The target is a putative bacteriocin transport accessory protein from Facklamia.

Target sequence: MNVNDFNEAVQHFNRIDSQEAKQLIEAREGNLVFVGRETCPYCRLFVGKLAEAAVTADLTVNFLHSQDSQDLKGTQAFRDQYELKTVPSLVFSDQNRIATVSDSAMTVEEIIAFARS

Starting minibinder sequence: NSHGAARRIDLAGLTTVDVMFEAYQAVAPYLTKAERREVEFHFKSDGTLEEPRQVLAKHIRKLRQ

Structure prediction before any mutation:
């Protein structure tokens, strides 16, 4: 999977910045944030499965680019708060939990299970 | 074998993430679990391309010995 395939997959996601990511997770309304970049080969392996999970389970994926030059400090603050040391990462929050995972080997089924209450 | 797989990799050619990832995949079976986690972390972190290149080259040179 190449950079163009990553860029095509994320066109179906809701591109956000770090302030939006913070608000979405703090709202605890069942929102899912994906942190990644096209220059990470593990993100390229993951994003196709994430896109398939989104279609299959009707998930909205909110995409935070990990190295957006216009948002480096805010993105790092978000990642530090949720201990997202590596990409790809997912963050999910609802009334019961805020959960994180950094595992590019997740299956489509595992992604769906992670993103559901 | 580890020596042969390592010798086929052009260290000067490790200039893009894709070439480095292919080189890593070629030598990964000959690395320890701890060594694989070390290299993989550098591909997954938000650092520069230089960190995974240096770590990968170190392990390739060791396998050539």
């Amino acid at each position: 999977m190449n950079v163009n395939d990553f860029n095509e997959a994320v066109q179906h996601f809701n591109r956000i910045d770090s302030q939006e990511a913070k608000q979405l997770i703090e709202a605890r309304e069942g929102n899912l944030v994906f942190v990644g970049r096209e220059t990470c080969p593990y993100c390229r392996l993951f994003v196709g499965k994430l896109a398939e999970a989104a279609v299959t389970a009707d998930l909205t994926v909110n995409f935070l680019h990990s190295q957006d030059s216009q948002d480096l400090k805010g993105t790092q603050a978000f990642r530090d708060q949720y201990e997202l040391k590596t990409v790809p990462s997912l963050v999910f929050s609802d009334q019961n939990r805020i959960a994180t995972v950094s595992d590019s080997a997740m299956t489509v089924e595992e992604i769906i299970a992670f993103a559901r209450s | 074998n580890s020596h042969g797989a390592a010798r086929r990799i052009d260290l000067a050619g490790l200039t893009t993430v894709d070439v480095m990832f292919e080189a890593y995949q070629a030598v990964a079976p000959y690395l320890t679990k701890a060594e694989r986690r070390e290299v993989e972390f550098h591909f997954k972190s938000d650092g520069t391309l230089e960190e995974p290149r240096q770590v990968l080259a170190k392990h390739i040179r060791k396998l050539r010995q």

All structures and binding outcomes described here are predicted by computation, and none has been measured in a laboratory.

## Variant 1: position 44

The mutation p.Lys44Gln ranks lower than the starting design, which remains the parent. Binder Lys44, in helix 3, lies against target Tyr42 and Thr86 and forms a backbone-to-backbone hydrogen bond with target Val87. Glutamine keeps all of these contacts, so they do not explain the drop. Lysine's positive charge or longer hydrocarbon stem may contribute something that the neutral amide lacks.

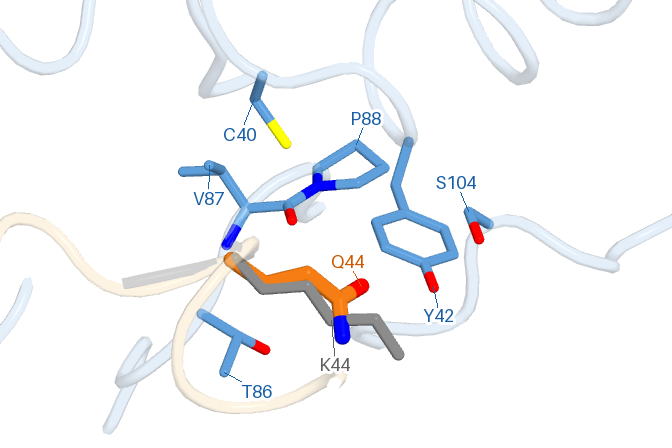
Binder p.Lys44Gln, with the old side chain in gray, the new one in orange, and target residues including Tyr42, Thr86 and Val87 in blue. Throughout, dashed lines are the polar contacts of just the one model drawn; the discussion ignores those that don't recur across predictions.

## Variant 2: position 21

With p.Phe21Leu, the design ranks far lower. In the parent, Phe21 extends from helix 2 to rest on target Pro41 and Tyr42, whereas the variant has no reliably predicted binding position. Leucine is hydrophobic too, but it is smaller and lacks a flat face. Proline and tyrosine both pair well with aromatic rings, which suggests that shape matters at this patch.

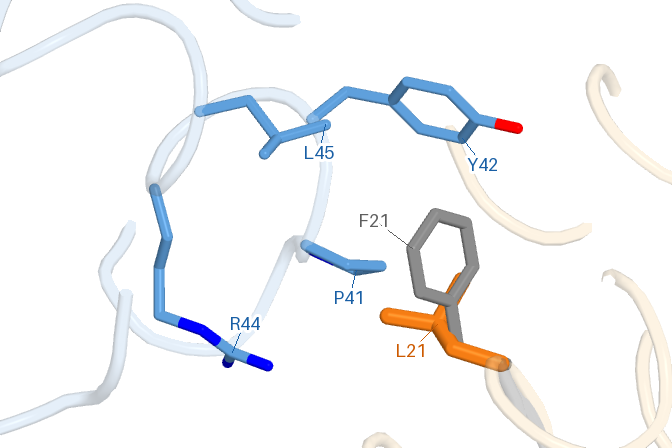
Binder p.Phe21Leu, superimposed on the parent's pose, beside target Pro41, Tyr42 and Leu45.

## Variant 3: positions 17 and 45

The pair p.Val17Ile/p.Ser45Gly ranks far lower than the parent. Binder Val17, in helix 2, touches target Pro41, while the backbone of binder Ser45, in a loop, hydrogen-bonds to target Arg37. After the mutations, the binder's placement is uncertain. Isoleucine could crowd the proline and glycine could loosen the loop, but their effects cannot be separated.

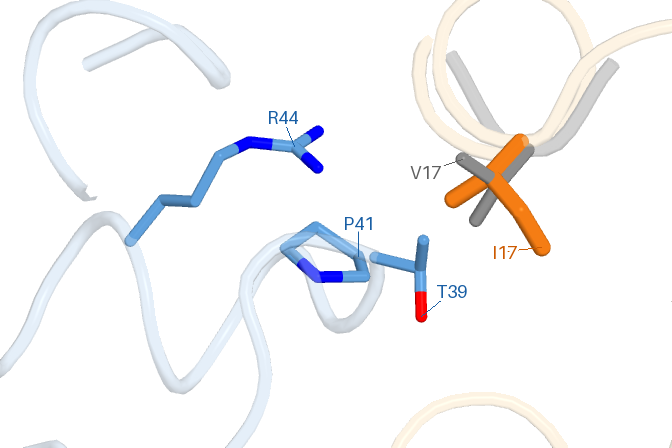
Binder p.Val17Ile with target Thr39, Pro41 and Arg44.

## Variant 4: positions 17, 18 and 40

Combining p.Val17Ala/p.Asp18Ser/p.Glu40Met gives a much lower rank. The parent's Val17 meets target Pro41, its Asp18 forms a salt bridge with target Arg44, and its Glu40, in helix 3, leans on target Tyr42. No dependable complex emerges for the variant. Alanine offers less packing surface and serine cannot supply the bridge's charge, though any of the three mutations could be responsible.

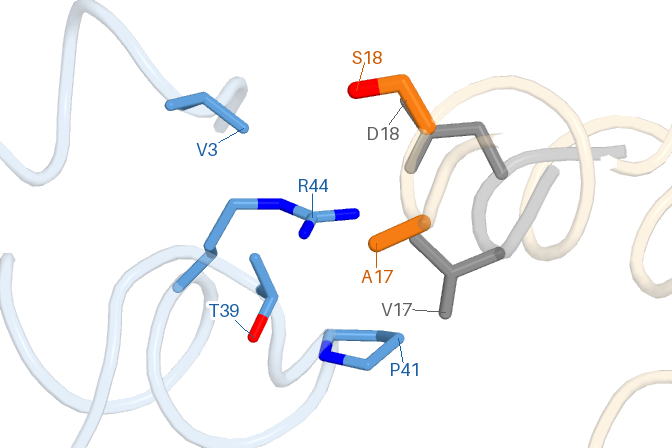
Binder p.Val17Ala/p.Asp18Ser near target Thr39, Pro41 and Arg44.

## Variant 5: positions 44 and 46

The variant p.Lys44Phe/p.Asp46Leu ranks far lower. In the parent's loop, Asp46 pairs with the charge of target Arg79 and meets target Gln67 through packing and a backbone hydrogen bond. Leucine removes that acid, while phenylalanine puts a rigid ring where lysine lies along target Tyr42 and Thr86. Either could be costly, and the new complex is too uncertain to show what happens.

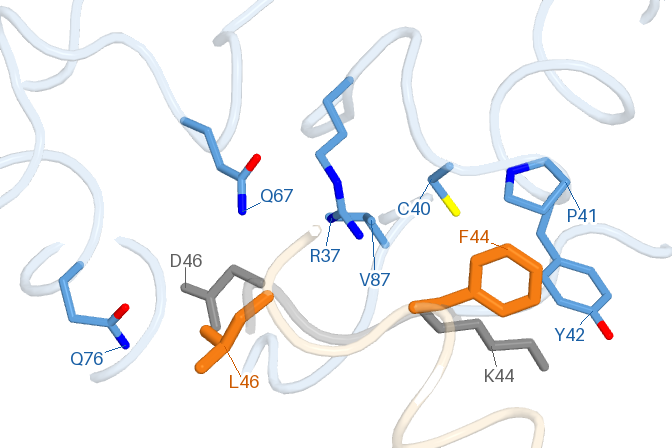
Binder p.Lys44Phe/p.Asp46Leu, overlaid on the parent's pose, with target Arg37, Tyr42, Gln67 and Val87.

## Variant 6: position 44

On its own, p.Lys44Tyr ranks much lower than the parent. Lysine's contacts with target Tyr42, Thr86 and Val87 give way to a complex with no well-defined arrangement. Since glutamine costs less at the same position, the site probably accommodates a slender, flexible side chain more readily than a broad ring.

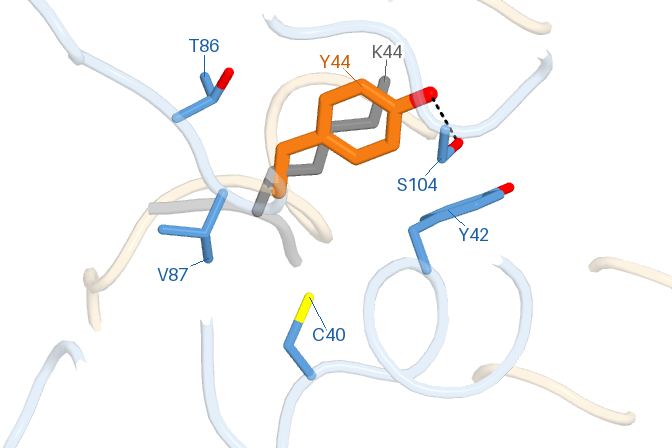
Binder p.Lys44Tyr among target Cys40, Tyr42, Thr86 and Val87.

## Variant 7: positions 21, 24 and 45

A far lower rank follows p.Phe21Leu/p.Tyr24Trp/p.Ser45Phe. In the parent, Phe21 covers target Pro41 and Tyr42, Tyr24 of helix 2 grazes that same tyrosine, and the Ser45 backbone bonds to target Arg37. The variant cannot be placed with confidence. The leucine mutation is already damaging alone, so this result says little about the two bulky aromatic residues that accompany it.

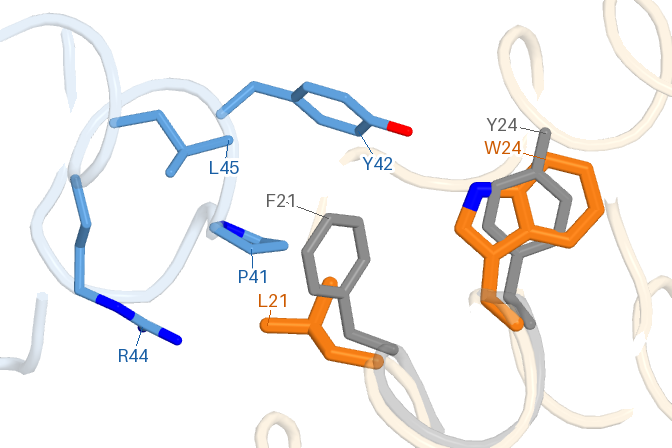
Binder p.Phe21Leu/p.Tyr24Trp, aligned to the parent's pose, with target Pro41, Tyr42 and Leu45.

## Variant 8: positions 17 and 44

The design carrying p.Val17Ile/p.Lys44Arg ranks far lower. Both mutations preserve chemical class, yet the parent's contacts, from Val17 to target Pro41 and from Lys44 to target Tyr42, Thr86 and Val87, can no longer be modelled reliably. Each replacement is larger, so limited room is a possible cause. Neither is tested alone, which leaves open whether arginine can stand in for lysine.

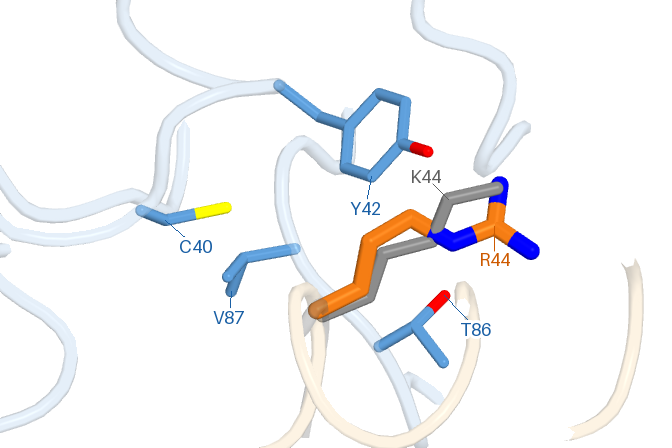
Binder p.Lys44Arg next to target Tyr42, Thr86 and Val87.

## Variant 9: positions 40 and 47

Compared with the parent, p.Glu40Asp/p.Gly47Asn ranks lower. Binder Glu40 rests against target Tyr42 and binder Gly47 just brushes target Gln67, while the contacts of their replacements are uncertain. Aspartate keeps the charge but may be too short for the same packing. Alternatively, asparagine may restrict a loop shape that glycine allows.

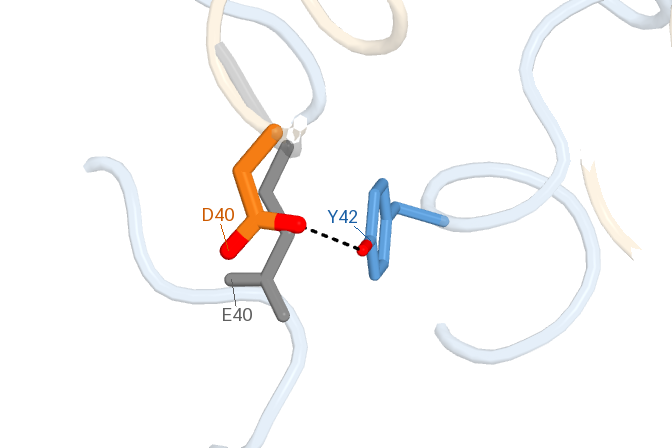
Binder p.Glu40Asp beside target Tyr42.

## Variant 10: position 46

The mutation p.Asp46Glu ranks higher, and this variant becomes the parent. Aspartate reaches target Gln67 and Arg79. Glutamate keeps the salt bridge to target Arg79 and adds one to target Arg37, hydrogen-bonds with target Ser66 and Gln67, and lies against target Gln67 and Arg79. Elsewhere, binder Phe21 gains contact with target Leu45.

The charge is unchanged, so the likely advantage is reach. One extra methylene group appears to bring the carboxylate within range of both arginines.

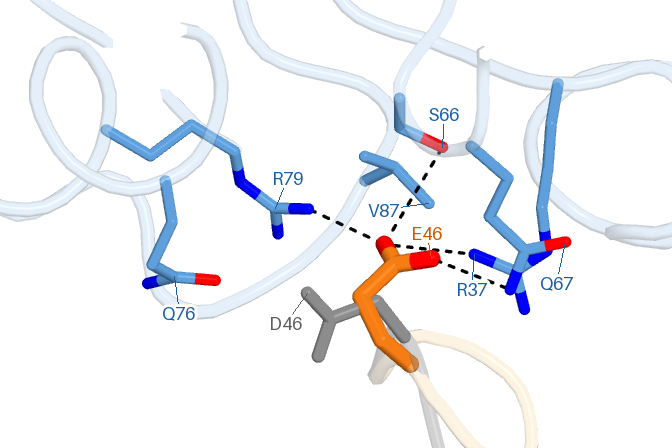
Binder p.Asp46Glu with target Arg37, Ser66, Gln67 and Arg79.

## Variant 11: position 44

Against the new parent, p.Lys44Glu ranks far lower. Lysine sits along target Tyr42 and Thr86, but with glutamate the prediction yields no trustworthy arrangement. Glutamate resembles glutamine in size and causes a larger drop, albeit in a different parent. This suggests that negative charge is unwelcome here, even though lysine makes no salt bridge to the target.

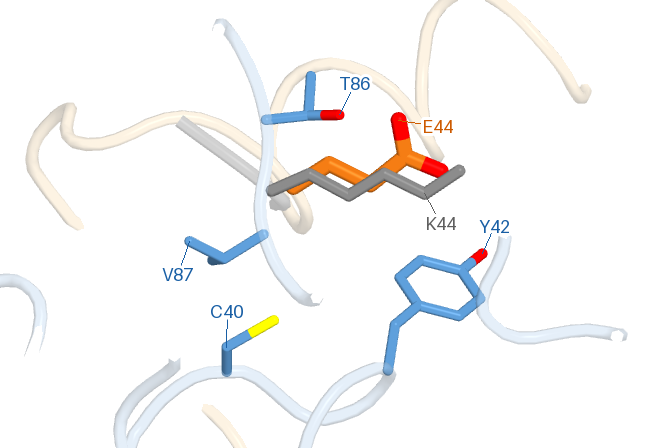
Binder p.Lys44Glu near target Cys40, Tyr42, Thr86 and Val87.

## Variant 12: position 21

With p.Phe21Trp, the design ranks much lower. Tryptophan still meets target Pro41 and Tyr42 but loses phenylalanine's contact with target Leu45. New hydrogen bonds, from binder Glu40 to target Tyr42 and from the backbone of binder Gly47 to target Gln67, do not compensate. Taken with the leucine result, this points to a patch suited to phenylalanine's particular size and shape.

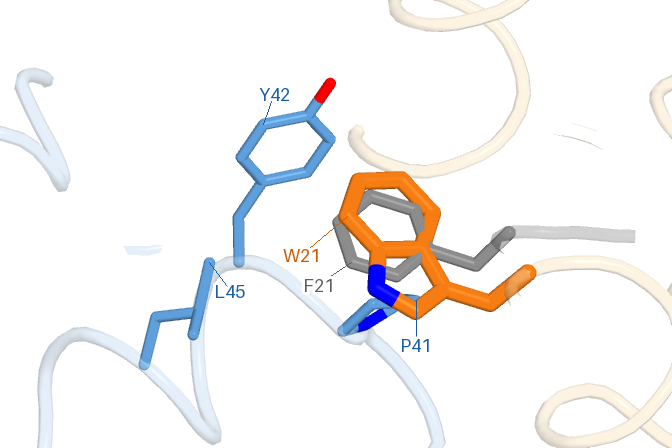
Binder p.Phe21Trp with target Pro41, Tyr42 and Leu45.

## Variant 13: positions 41 and 43

The pair p.Phe41Tyr/p.Phe43His ranks far lower. In the parent's helix 3, Phe41 contacts target Thr86, while Phe43 presses on target Pro41 and Tyr42 and bonds through its backbone to target Arg37. How the variant would sit is unclear. A smaller, more polar histidine might cover the proline and tyrosine poorly, but this comparison cannot assign the loss to either mutation.

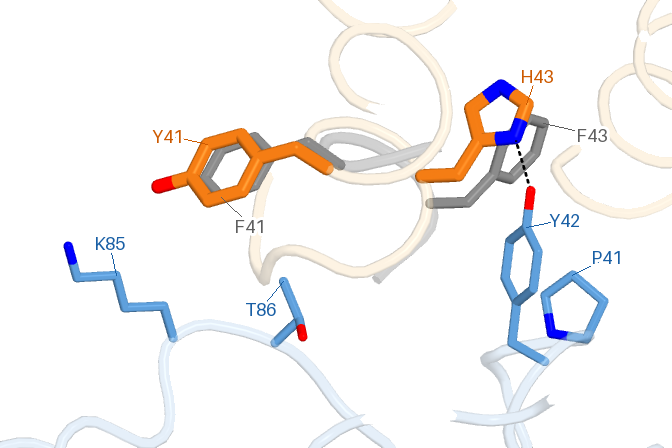
Binder p.Phe41Tyr/p.Phe43His alongside target Pro41, Tyr42, Lys85 and Thr86.

## Variant 14: positions 24 and 64

Together, p.Tyr24Phe/p.Arg64Gln rank higher, and both pass into the parent. Binder residue 24 loses its hydroxyl and only skims target Tyr42, before and after. Binder residue 64, in helix 4, loses its positive charge and has no persistent target contact in either form. The contacts do not explain this gain, and neither mutation can take the credit alone.

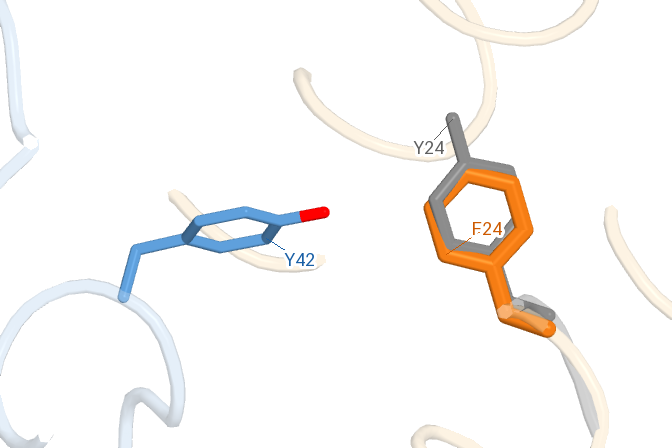
Binder p.Tyr24Phe near target Tyr42.

## Variant 15: positions 41, 44 and 46

The combination p.Phe41Ile/p.Lys44Val/p.Glu46Arg ranks far lower than the updated parent. The parent's Phe41 and Lys44 both touch target Thr86, and its Glu46 bridges target Arg37 and Arg79, but the variant's interface is unresolved. Arginine at binder position 46 would be expected to repel those target arginines. Isoleucine and valine, which branch close to the backbone, may also alter the packing of helix 3.

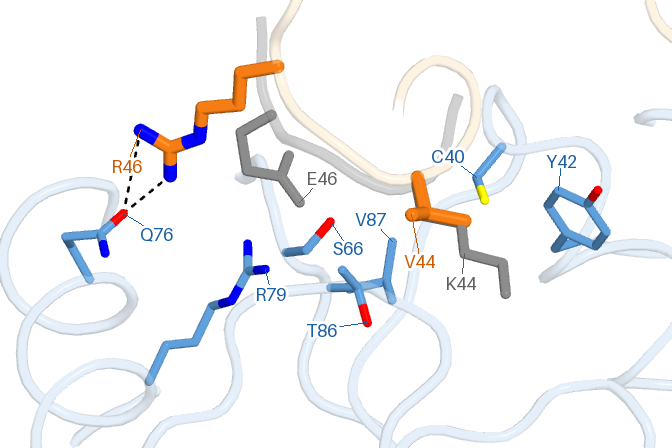
Binder p.Lys44Val/p.Glu46Arg with target Tyr42, Ser66, Arg79 and Thr86.

## Variant 16: positions 21, 40 and 41

Introducing p.Phe21Tyr/p.Glu40Met/p.Phe41Met leaves the design ranked much lower. Each new binder residue keeps its predecessor's partners: Tyr21 meets target Pro41, Tyr42 and Leu45, Met40 meets target Tyr42, and Met41 meets target Thr86. Binder Gly47 even gains a backbone hydrogen bond to target Gln67. The contacts therefore leave the drop unexplained, although placing a hydroxyl against a largely nonpolar patch is one possible cost.

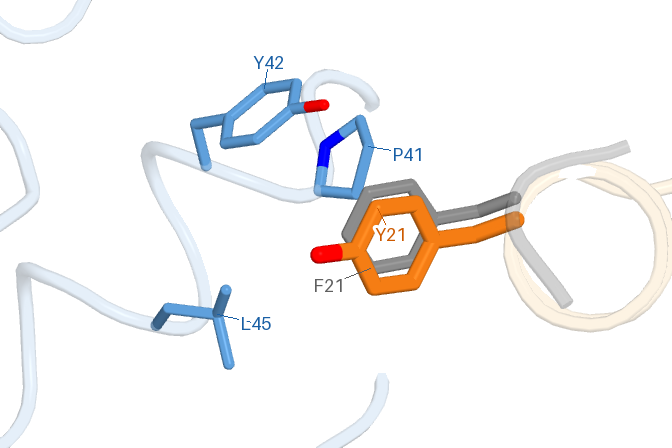
Binder p.Phe21Tyr beside target Pro41, Tyr42 and Leu45.

## Variant 17: position 46

The single mutation p.Glu46Val ranks far lower. Glutamate's salt bridges to target Arg37 and Arg79 disappear, as do its hydrogen bonds to target Ser66 and Gln67. Valine makes only glancing contact with target Arg37 and Gln67. A short, nonpolar side chain has little to offer these polar groups, supporting the inference that this site favors both negative charge and reach.

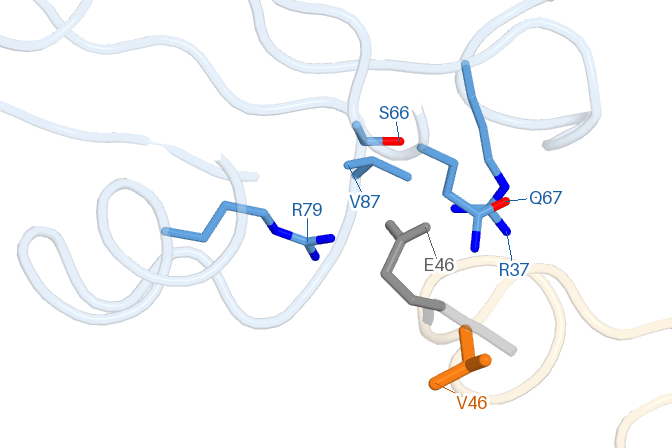
Binder p.Glu46Val among target Arg37, Ser66, Gln67 and Arg79.

## Variant 18: positions 41, 45 and 52

With p.Phe41Tyr/p.Ser45Arg/p.Pro52Leu, the design ranks far higher, and all three mutations are kept. Binder Tyr41 rests on target Thr86 as phenylalanine does, and binder Arg45 retains serine's backbone hydrogen bond to target Arg37. Binder position 52, in helix 4, has no lasting target contact before or after. Meanwhile, binder Glu46 gains packing against target Arg37.

These modest differences do not readily explain so large a gain. Replacing proline might steady helix 4, or the loop might settle more favorably, but no mutation is isolated. Note that p.Phe41Tyr also occurs in variant 13, which ranks far lower, so the outcome of a combination is a poor guide to each of its members.

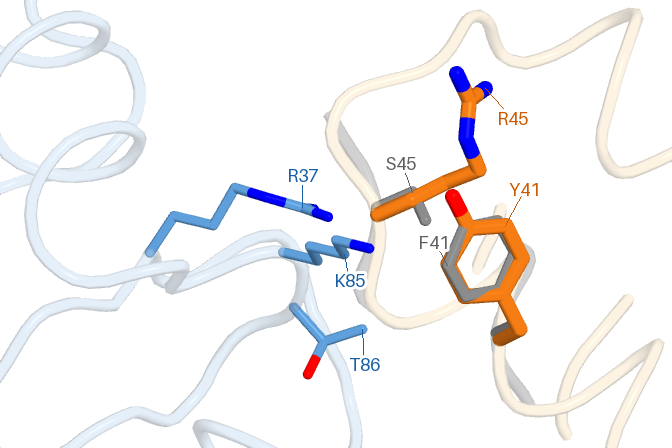
Binder p.Phe41Tyr/p.Ser45Arg with target Arg37, Lys85 and Thr86.

## The resulting design

Variant 18 is the best design overall. It ranks far higher than the start, has a confidently predicted interface, and carries p.Tyr24Phe/p.Phe41Tyr/p.Ser45Arg/p.Asp46Glu/p.Pro52Leu/p.Arg64Gln.

Final sequence: NSHGAARRIDLAGLTTVDVMFEAFQAVAPYLTKAERREVEYHFKREGTLEELRQVLAKHIRKLQQ

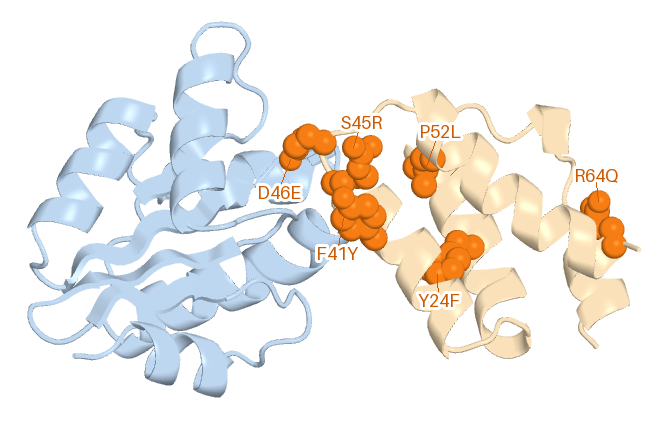
The whole final complex, with the target in pale blue, the binder in pale orange, and side chains that differ from the start as orange spheres.

## What the target asks of a binder

At the polar site formed by target Arg37, Ser66, Gln67 and Arg79, the predictions favor a long acidic side chain. Glutamate at binder position 46 is the only improvement traced to a single mutation. Aspartate ranks lower there, and valine far lower.

Over target Pro41 and Tyr42, they favor phenylalanine at binder position 21, well ahead of leucine or tryptophan. Along target Tyr42 and Thr86, they favor binder Lys44, with its backbone bonded to target Val87. Glutamine is costly at this position, and tyrosine and glutamate more so.

The remaining preferences are less certain because they rest on combined mutations. The best design keeps nonpolar Val17 and Phe43 against target Pro41, acidic Asp18 opposite target Arg44, Glu40 against target Tyr42, and an aromatic residue 41 on target Thr86. Its residue 45 holds target Arg37 through the backbone. Binder Phe24 and Gln64 are supported only as a pair, and binder Tyr41, Arg45 and Leu52 only as a trio.

For predicted binding, the clearest things to avoid are resizing binder Phe21, putting a ring or an acid in place of binder Lys44, and giving up the charge or length of binder Glu46.